# Design review: a minibinder for nucleoid-associated protein AMS21_03975

The target is AMS21_03975, a nucleoid-associated protein from Gemmatimonadota.

Target sequence, possibly a single domain of the protein: MNNLHQLFQLVQQGQARLTEIQTQLASKTVTASSGGGLVKVVADGQGRIQEVKIDPSVVNASDVEMLEDLVQAAVSDAQARARQLYEEEIGRVAGGMAPFNLGNLFGGP

The site under review includes S33, S34 and L38 in strands, the glycine loop G35 to G37 between them, and loop residues N60 and D63. Helices contribute S57, V58, E65, M66, D69, L70, Q72, A73 and D77.

The starting design is a 70-residue minibinder: SYEYRLRRLKRRQRRLLEKIRAAKASGAGGGRIPPQQELKIRIFAAQIEELGTTDPEAFELLRELEEAAA

Predicted structure:
């Protein structure tokens, strides 16, 4: 650790690459569903929920608990898929930076 | 978590099975369960598959639900 300038440049380079990856992830989407397709959720690669589509057959005031369960499952699955997409993008970039594993530097969201 | 979701699924399966059996024991209607209950059985089947469980009770409860609904 005797060359602080080199360490600073490496950190800046890594941060620029991660910002680029985050920007690219925002333009990608993942889709998840629950209840055999009765609730569908679209998220972007950053994990932001973009769309929730609910089949009218599960919209029942007498059983809101079922709908809540299906929505929770679909959102959780969409977030897991977005996390997987993030990890895949990090793996591809880390391959180009062979001496330094970016996956160890930053945990997935 | 998986364990929490599995426990909740089985509880809901048991509650529906109890309702169907109680309704049939009372001699309700033409033996056909309400369409909402049929939908719940199909949702439980989908949840078993989506959860990826191998828990034998979840499968047995689904089979009992399908038999009770027939």
């Amino acid at each position: 650790m005797n060359n602080l300038h080199q360490l600073f440049q490496l950190v800046q380079q890594g941060q620029a690459r991660l910002t680029e990856i985050q920007t690219q992830l925002a333009s990608k989407t993942v889709t998840a569903s629950s209840g055999g397709g009765l609730v569908k959720v679209v998220a972007d690669g950053q994990g932001r929920i973009q769309e929730v589509k609910i089949d009218p057959s599960v919209v029942n005031a007498s059983d809101v608990e079922m709908l809540e369960d299906l929505v929770q499952a679909a959102v959780s699955d969409a977030q897991a898929r977005a996390r997987q997409l993030y990890e895949e993008e990090i793996g591809r970039v880390a391959g180009g930076m062979a001496p330094f594993n970016l996956g160890n530097l930053f945990g997935g969201p | 978590s998986y364990e929490y979701r599995l426990r909740r699924l089985k509880r809901r399966q048991r509650r529906l099975l109890e309702k169907i059996r109680a309704a049939k024991a009372s001699g309700a209607g033409g033996g056909r369960i309400p369409p909402q209950q049929e939908l719940k059985i199909r949702i439980f089947a989908a949840q078993i598959e989506e959860l990826g469980t191998t828990d034998p009770e979840a499968f047995e409860l689904l089979r009992e639900l399908e038999e009770a609904a027939a």

All structures and outcomes described here are computed, and none comes from an experiment. Each trial mutates the baseline, meaning the best design so far, and is compared with it.

## Trial 1: R12->D and E50->D

Binder R12 in helix 1 and E50 in helix 2 both become aspartate. Neither has assignable contacts beforehand, because the starting design cannot be placed reliably on the target. The variant scores level with the baseline and is not kept. D12 lies near target E65 and D69, while D50 only grazes target S33, S34 and G35. Like charges probably make position 12 an awkward place for an acid.

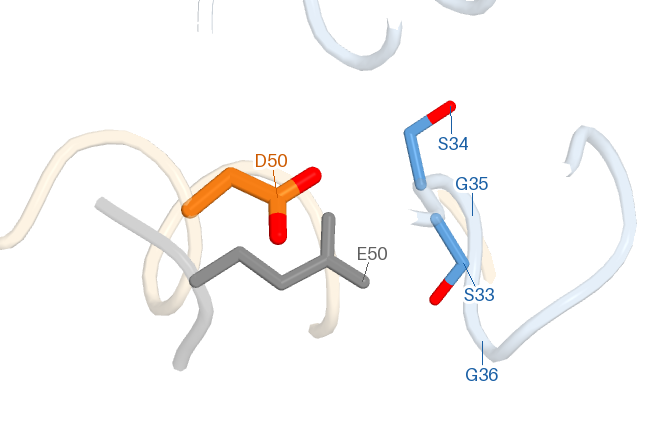
Binder E50->D beside target S33, S34, G35 and G36, with the old side chain gray, the new one orange and target residues blue. These views use one predicted model apiece and draw its polar contacts as dashes; the text counts only contacts that most of the models share.

## Trial 2: I43->M

Binder I43, in helix 2 and without a defined partner, becomes a more flexible methionine. Computed binding goes down. The pose stays uncertain, so no contact explains the drop.

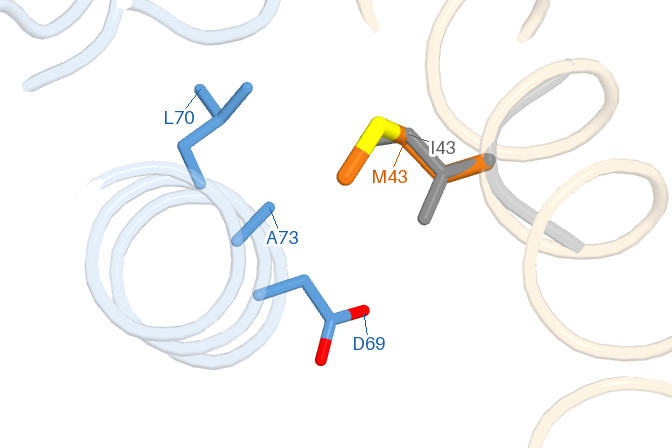
I43->M near target D69, L70 and A73, with the old binder laid onto the new pose.

## Trial 3: E50->T

A short, neutral threonine replaces binder E50, whose contacts are undetermined. The variant comes out behind in the prediction. Removing this acid does not settle the binder on the target.

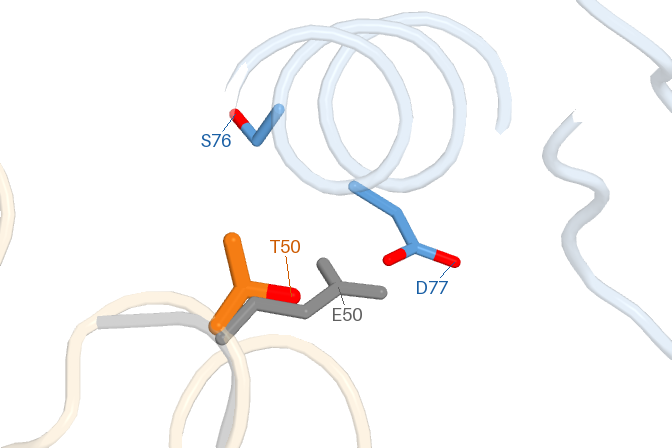
E50->T near target S76 and D77, with the old binder overlaid on the new pose.

## Trial 4: E50->S

The same binder glutamate, still without a known partner, becomes the smaller serine. This design scores below the baseline. Its placement is too doubtful to suggest a cause.

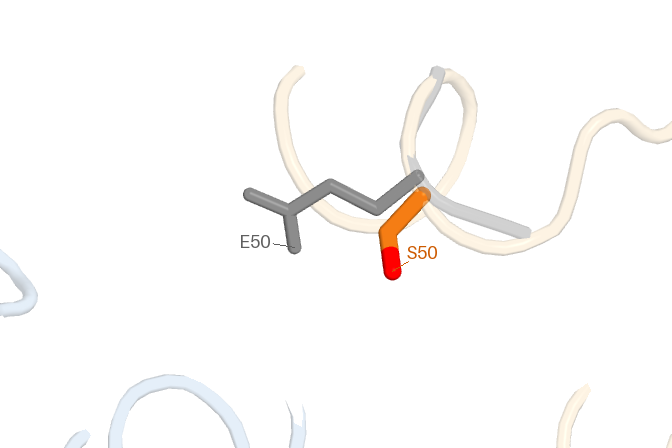
E50->S, with the old binder overlaid on the new pose and no target residue close enough to draw.

## Trial 5: A46->H

Binder A46 in helix 2, which has no established contact, trades its methyl group for a histidine side chain. Computed binding is essentially unchanged, and alanine stays. The added ring brings no reliable pose.

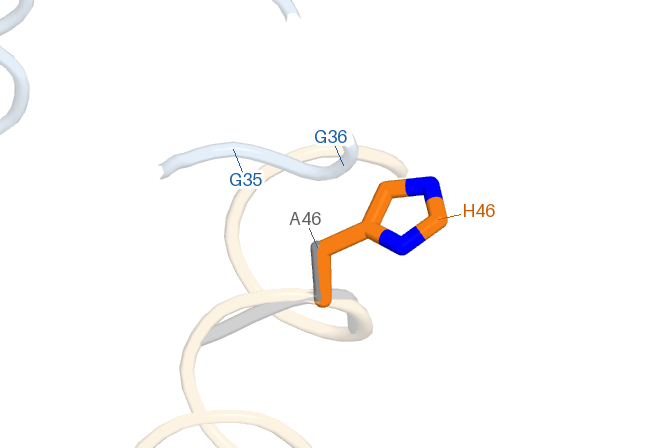
A46->H beside target G35 and G36.

## Trial 6: E50->Q

Glutamine keeps the length of binder E50, whose partners remain unresolved, but removes its charge. The prediction puts the variant behind, again with an uncertain pose. Threonine, serine and glutamine all lose ground, whereas the pair containing aspartate holds level, hinting that negative charge matters here.

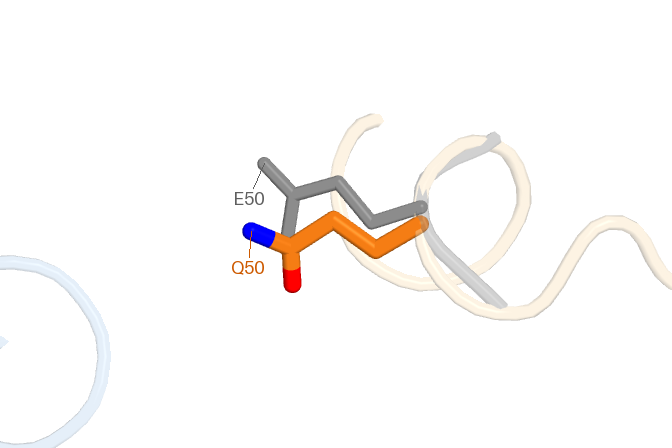
E50->Q, with the old binder superposed on the new pose and no target residue within drawing range.

## Trial 7: I43->W

Binder I43, with no dependable contacts to compare, becomes a bulky tryptophan. Computed binding falls, and the placement remains unclear. Since methionine also falls behind, the compact, branched shape of isoleucine may suit this position.

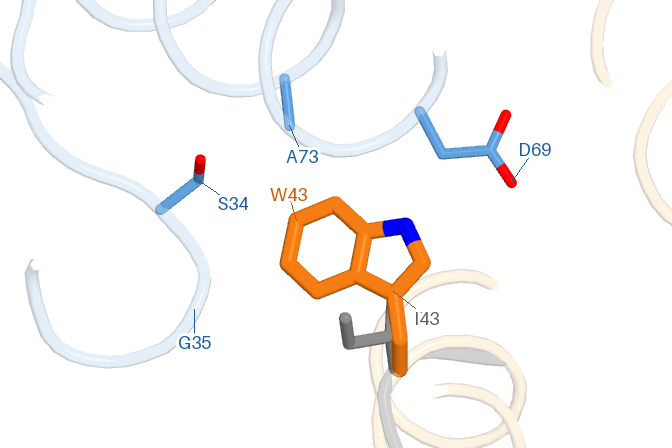
I43->W near target S34, G35, D69 and A73, with the old binder laid onto the new pose.

## Trial 8: R8->F and K40->A

These mutations remove positive charges from binder helices 1 and 2, at residues with no defined partners. The design scores about the same and is set aside. Neither version docks convincingly, so the tie says little about these residues in a formed interface.

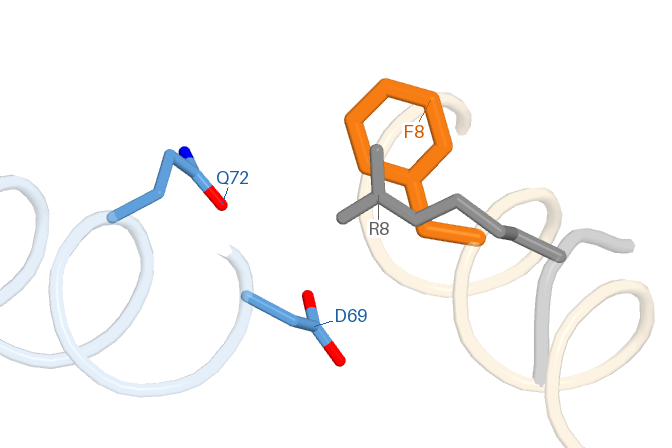
R8->F near target D69 and Q72.

## Trial 9: L39->Y

Binder L39 in helix 2, its contacts unknown, becomes a larger, aromatic tyrosine. The variant scores below the baseline. No trustworthy pose emerges to explain why.

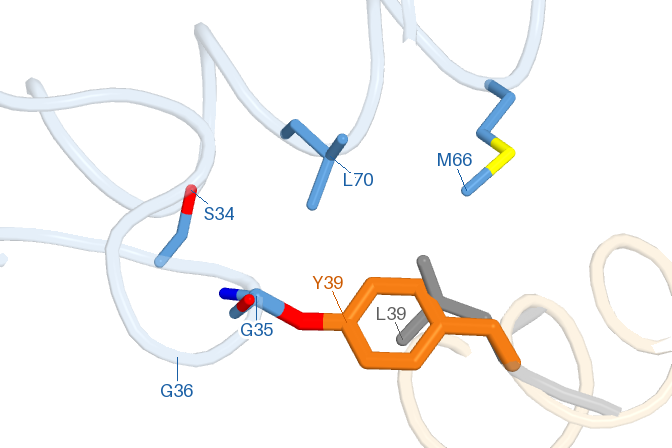
L39->Y near target S34, G35, G36, M66 and L70, with the old binder superposed on the new pose.

## Trial 10: R12->H and A23->F

Both mutations fall in binder helix 1, where neither old residue has an assignable contact. The design comes out far ahead in the prediction and becomes the baseline, carrying both forward.

H12 rests against target E65 and M66 and hydrogen bonds to D69. Histidine offers a flat ring for packing and a nitrogen that can donate to a carboxylate, a plausible match where aspartate meets like charges. F23 has no persistent target contact, though it could influence the binder's own fold. The contacts point toward H12, but neither mutation is tested alone, so the gain belongs to the pair.

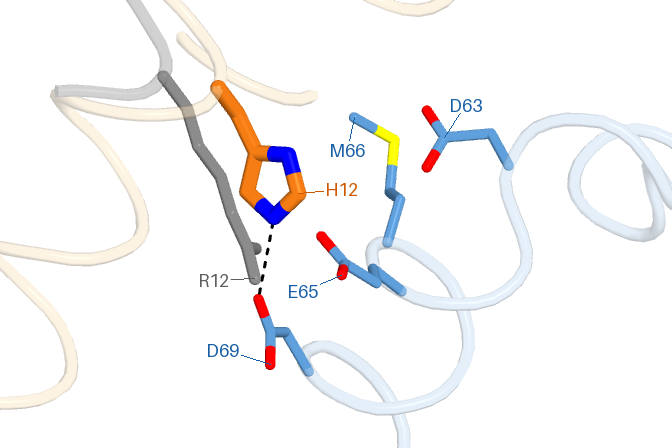
R12->H among target D63, E65, M66 and D69.

## Trial 11: L39->Y

Tyrosine again replaces binder L39, which now lies against target S57. Computed binding goes down sharply. The binder loses its defined placement, perhaps because the ring does not fit where leucine does. Tyrosine is disfavored in both backgrounds.

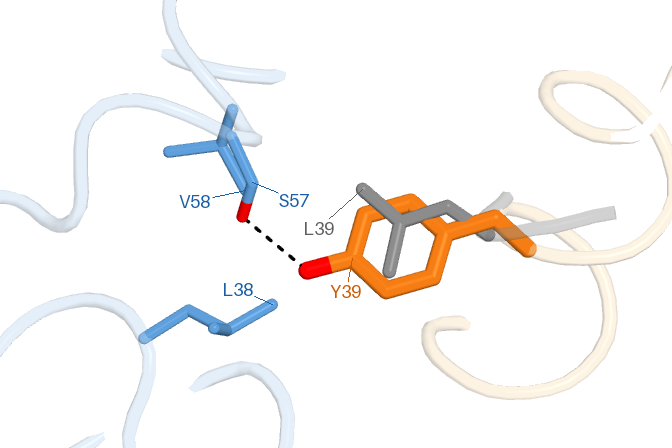
L39->Y beside target L38, S57 and V58.

## Trial 12: E50->K

Lysine reverses the charge of binder E50, which sits against target S34 and hydrogen bonds to the backbone of G35 and G36. The variant scores far below the baseline and no longer docks reliably. A glycine loop can expose backbone NH groups that cradle a carboxylate. Lysine's side chain cannot accept those bonds, which likely explains the loss.

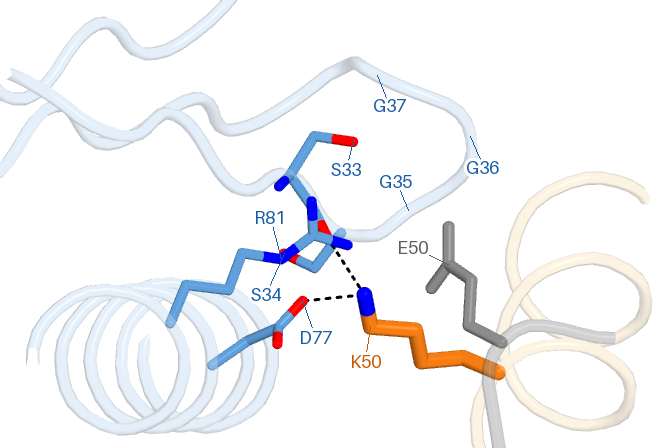
E50->K near target S33 through G37, D77 and R81.

## Trial 13: L65->I

Binder L65, in helix 3 and without lasting target contact, becomes its isomer isoleucine. Computed binding goes up, and the mutation joins the baseline. I65 does not engage the target consistently either, and elsewhere binder I43 loses its packing against target M66. The contacts do not explain the gain; a shift in how the binder's helices fit together is one possibility.

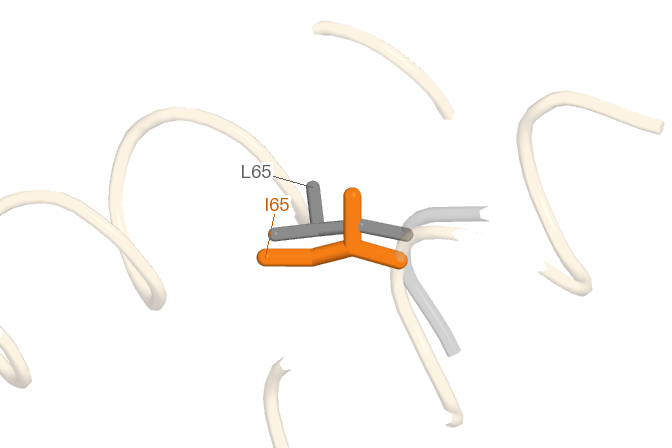
Binder L65->I, with no target residue near enough to draw.

## Trial 14: Q47->M

Binder Q47 in helix 2, which leans on target L70, becomes methionine. The design scores above the baseline and replaces it. M47 contacts the same leucine, so the likely benefit is chemical: a nonpolar side chain of similar reach suits a hydrophobic partner better than an amide, which is costly to withdraw from water.

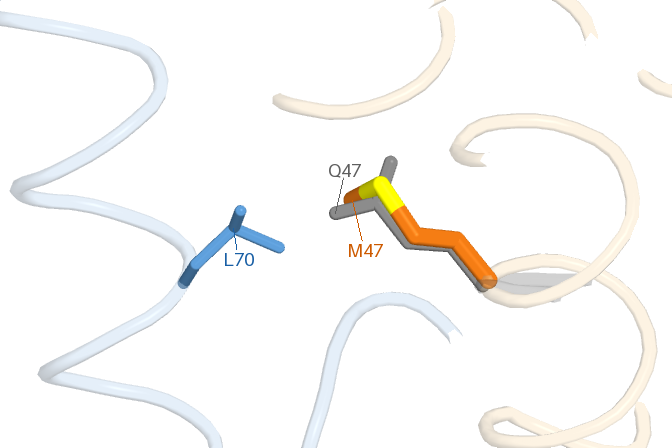
Q47->M against target L70.

## Trial 15: R15->K

Binder R15 in helix 1, salt-bridged to target E65, becomes lysine. The prediction is about even, and arginine stays. K15 keeps the bridge, suggesting that the particular shape of arginine is unnecessary here.

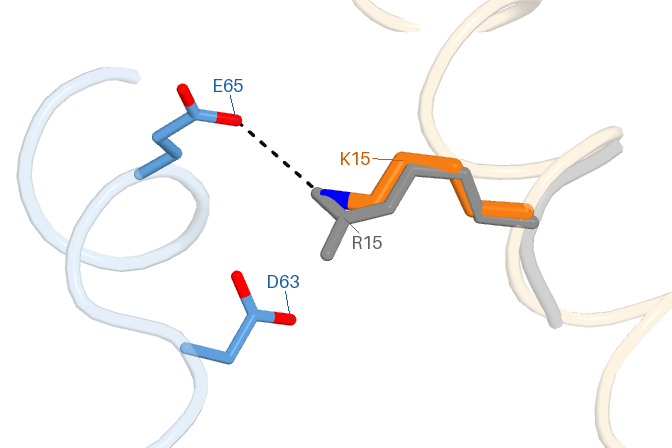
R15->K near target D63 and E65.

## Trial 16: E50->Q

Glutamine is tried again at binder E50, which in this baseline touches target S34 and bonds to the G35 and G36 backbone. The variant comes out behind in the prediction. Q50 hydrogen bonds instead to the backbone of target S33 and to D77. These bonds apparently do not make up for a carboxylate in the glycine loop, consistent with the earlier neutral replacements.

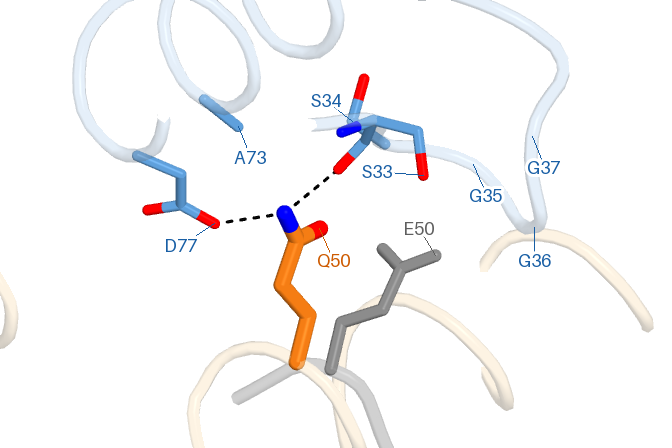
E50->Q near target S33 through G37, A73 and D77.

## Trial 17: R11->L

Leucine replaces binder R11, a helix 1 residue that forms a salt bridge with target E65. Computed binding holds steady, and the baseline stands. L11 makes no sustained target contact. The bridge seems dispensable, probably because binder R8 and R15 also pair with E65.

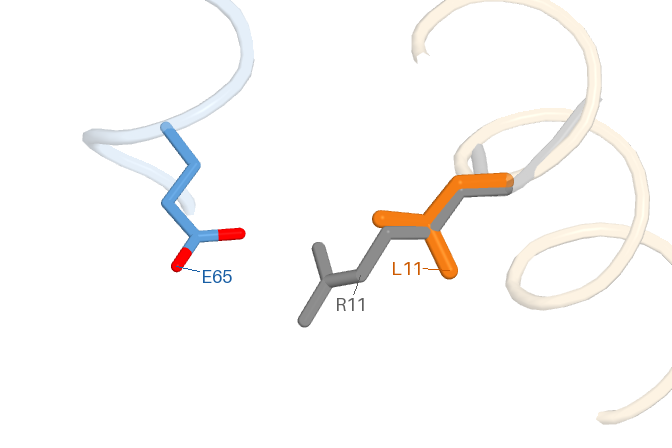
R11->L near target E65.

## Trial 18: R8->K and K40->I

Binder R8, which bridges to target E65 and D69 and also lies against D69, becomes lysine. Binder K40, which bridges to target D63 and rests on M66, becomes isoleucine. The design falls far behind in the prediction.

K8 keeps the E65 bridge and the D69 packing but loses its charge pairing with D69. I40 gives up D63 and only brushes M66. Shorter reach at both positions and lost charge at 40 are plausible causes, but their shares cannot be separated. Mutating these positions is neutral in trial 8, presumably because that baseline has no settled interface to lose.

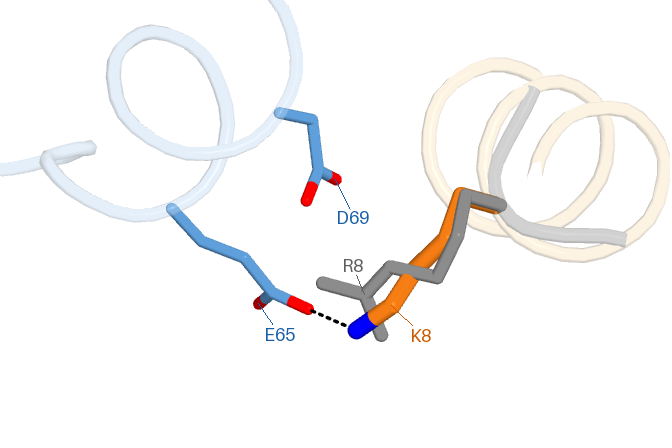
R8->K beside target E65 and D69.

## Trial 19: R5->M and R15->A

In binder helix 1, R5 becomes methionine and R15 becomes alanine. R5 touches target A73 and bridges to D77, while R15 bridges to target E65. The variant scores on a par with the baseline and is not adopted. M5 settles against target D69, and A15 has no regular partner. Either the lost bridges contribute little or the new packing offsets them.

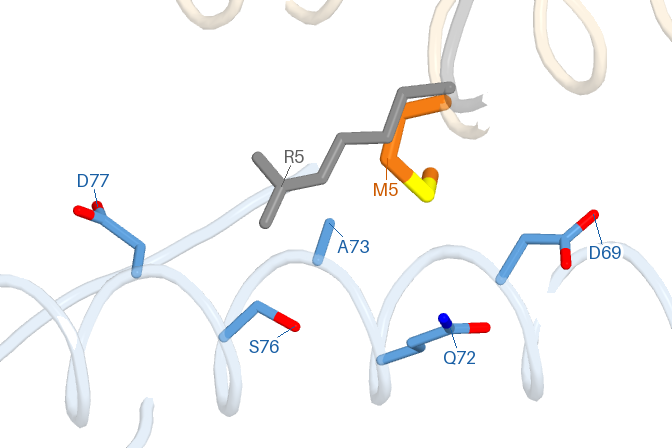
R5->M near target D69, Q72, A73, S76 and D77.

## The design with R12->H, A23->F, Q47->M and L65->I

The best design overall is the baseline set in trial 14. It scores far above the start, and its interface is predicted with confidence.

Final sequence: SYEYRLRRLKRHQRRLLEKIRAFKASGAGGGRIPPQQELKIRIFAAMIEELGTTDPEAFELLREIEEAAA

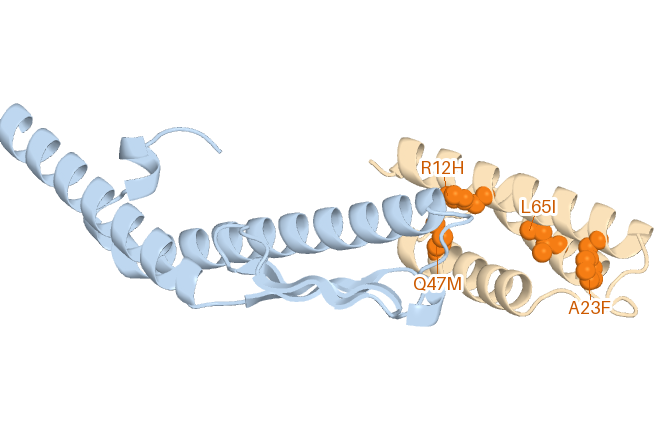
The whole final complex, with the target pale blue, the binder pale orange and side chains that differ from the start as orange spheres.

## What this target wants from a binder

The predictions favor a binder whose helix 1 meets the target's acidic helix with positive charges and hydrogen bond donors. Binder R8 spans target E65 and D69, and H12, introduced together with F23, both packs and bonds there. Binder R5, R11 and R15 add salt bridges but tolerate the replacements tried, although they are never all removed together.

On helix 2, the predictions favor glutamate at 50 for the target's glycine loop, methionine at 47 for target L70, and leucine at 39 for target S57. Binder K40 links target D63 and M66. Binder I43, F44 and A46 complete the surface against target L38, M66 and G35, respectively, with F44 untested. Away from these contacts, isoleucine is preferred to leucine at binder position 65.

The changes to avoid, according to the predictions, are a neutral or positive residue at 50, tyrosine at 39, and the combination of R8->K and K40->I. Methionine and tryptophan at 43 also fall behind, though that evidence comes only from designs with uncertain poses.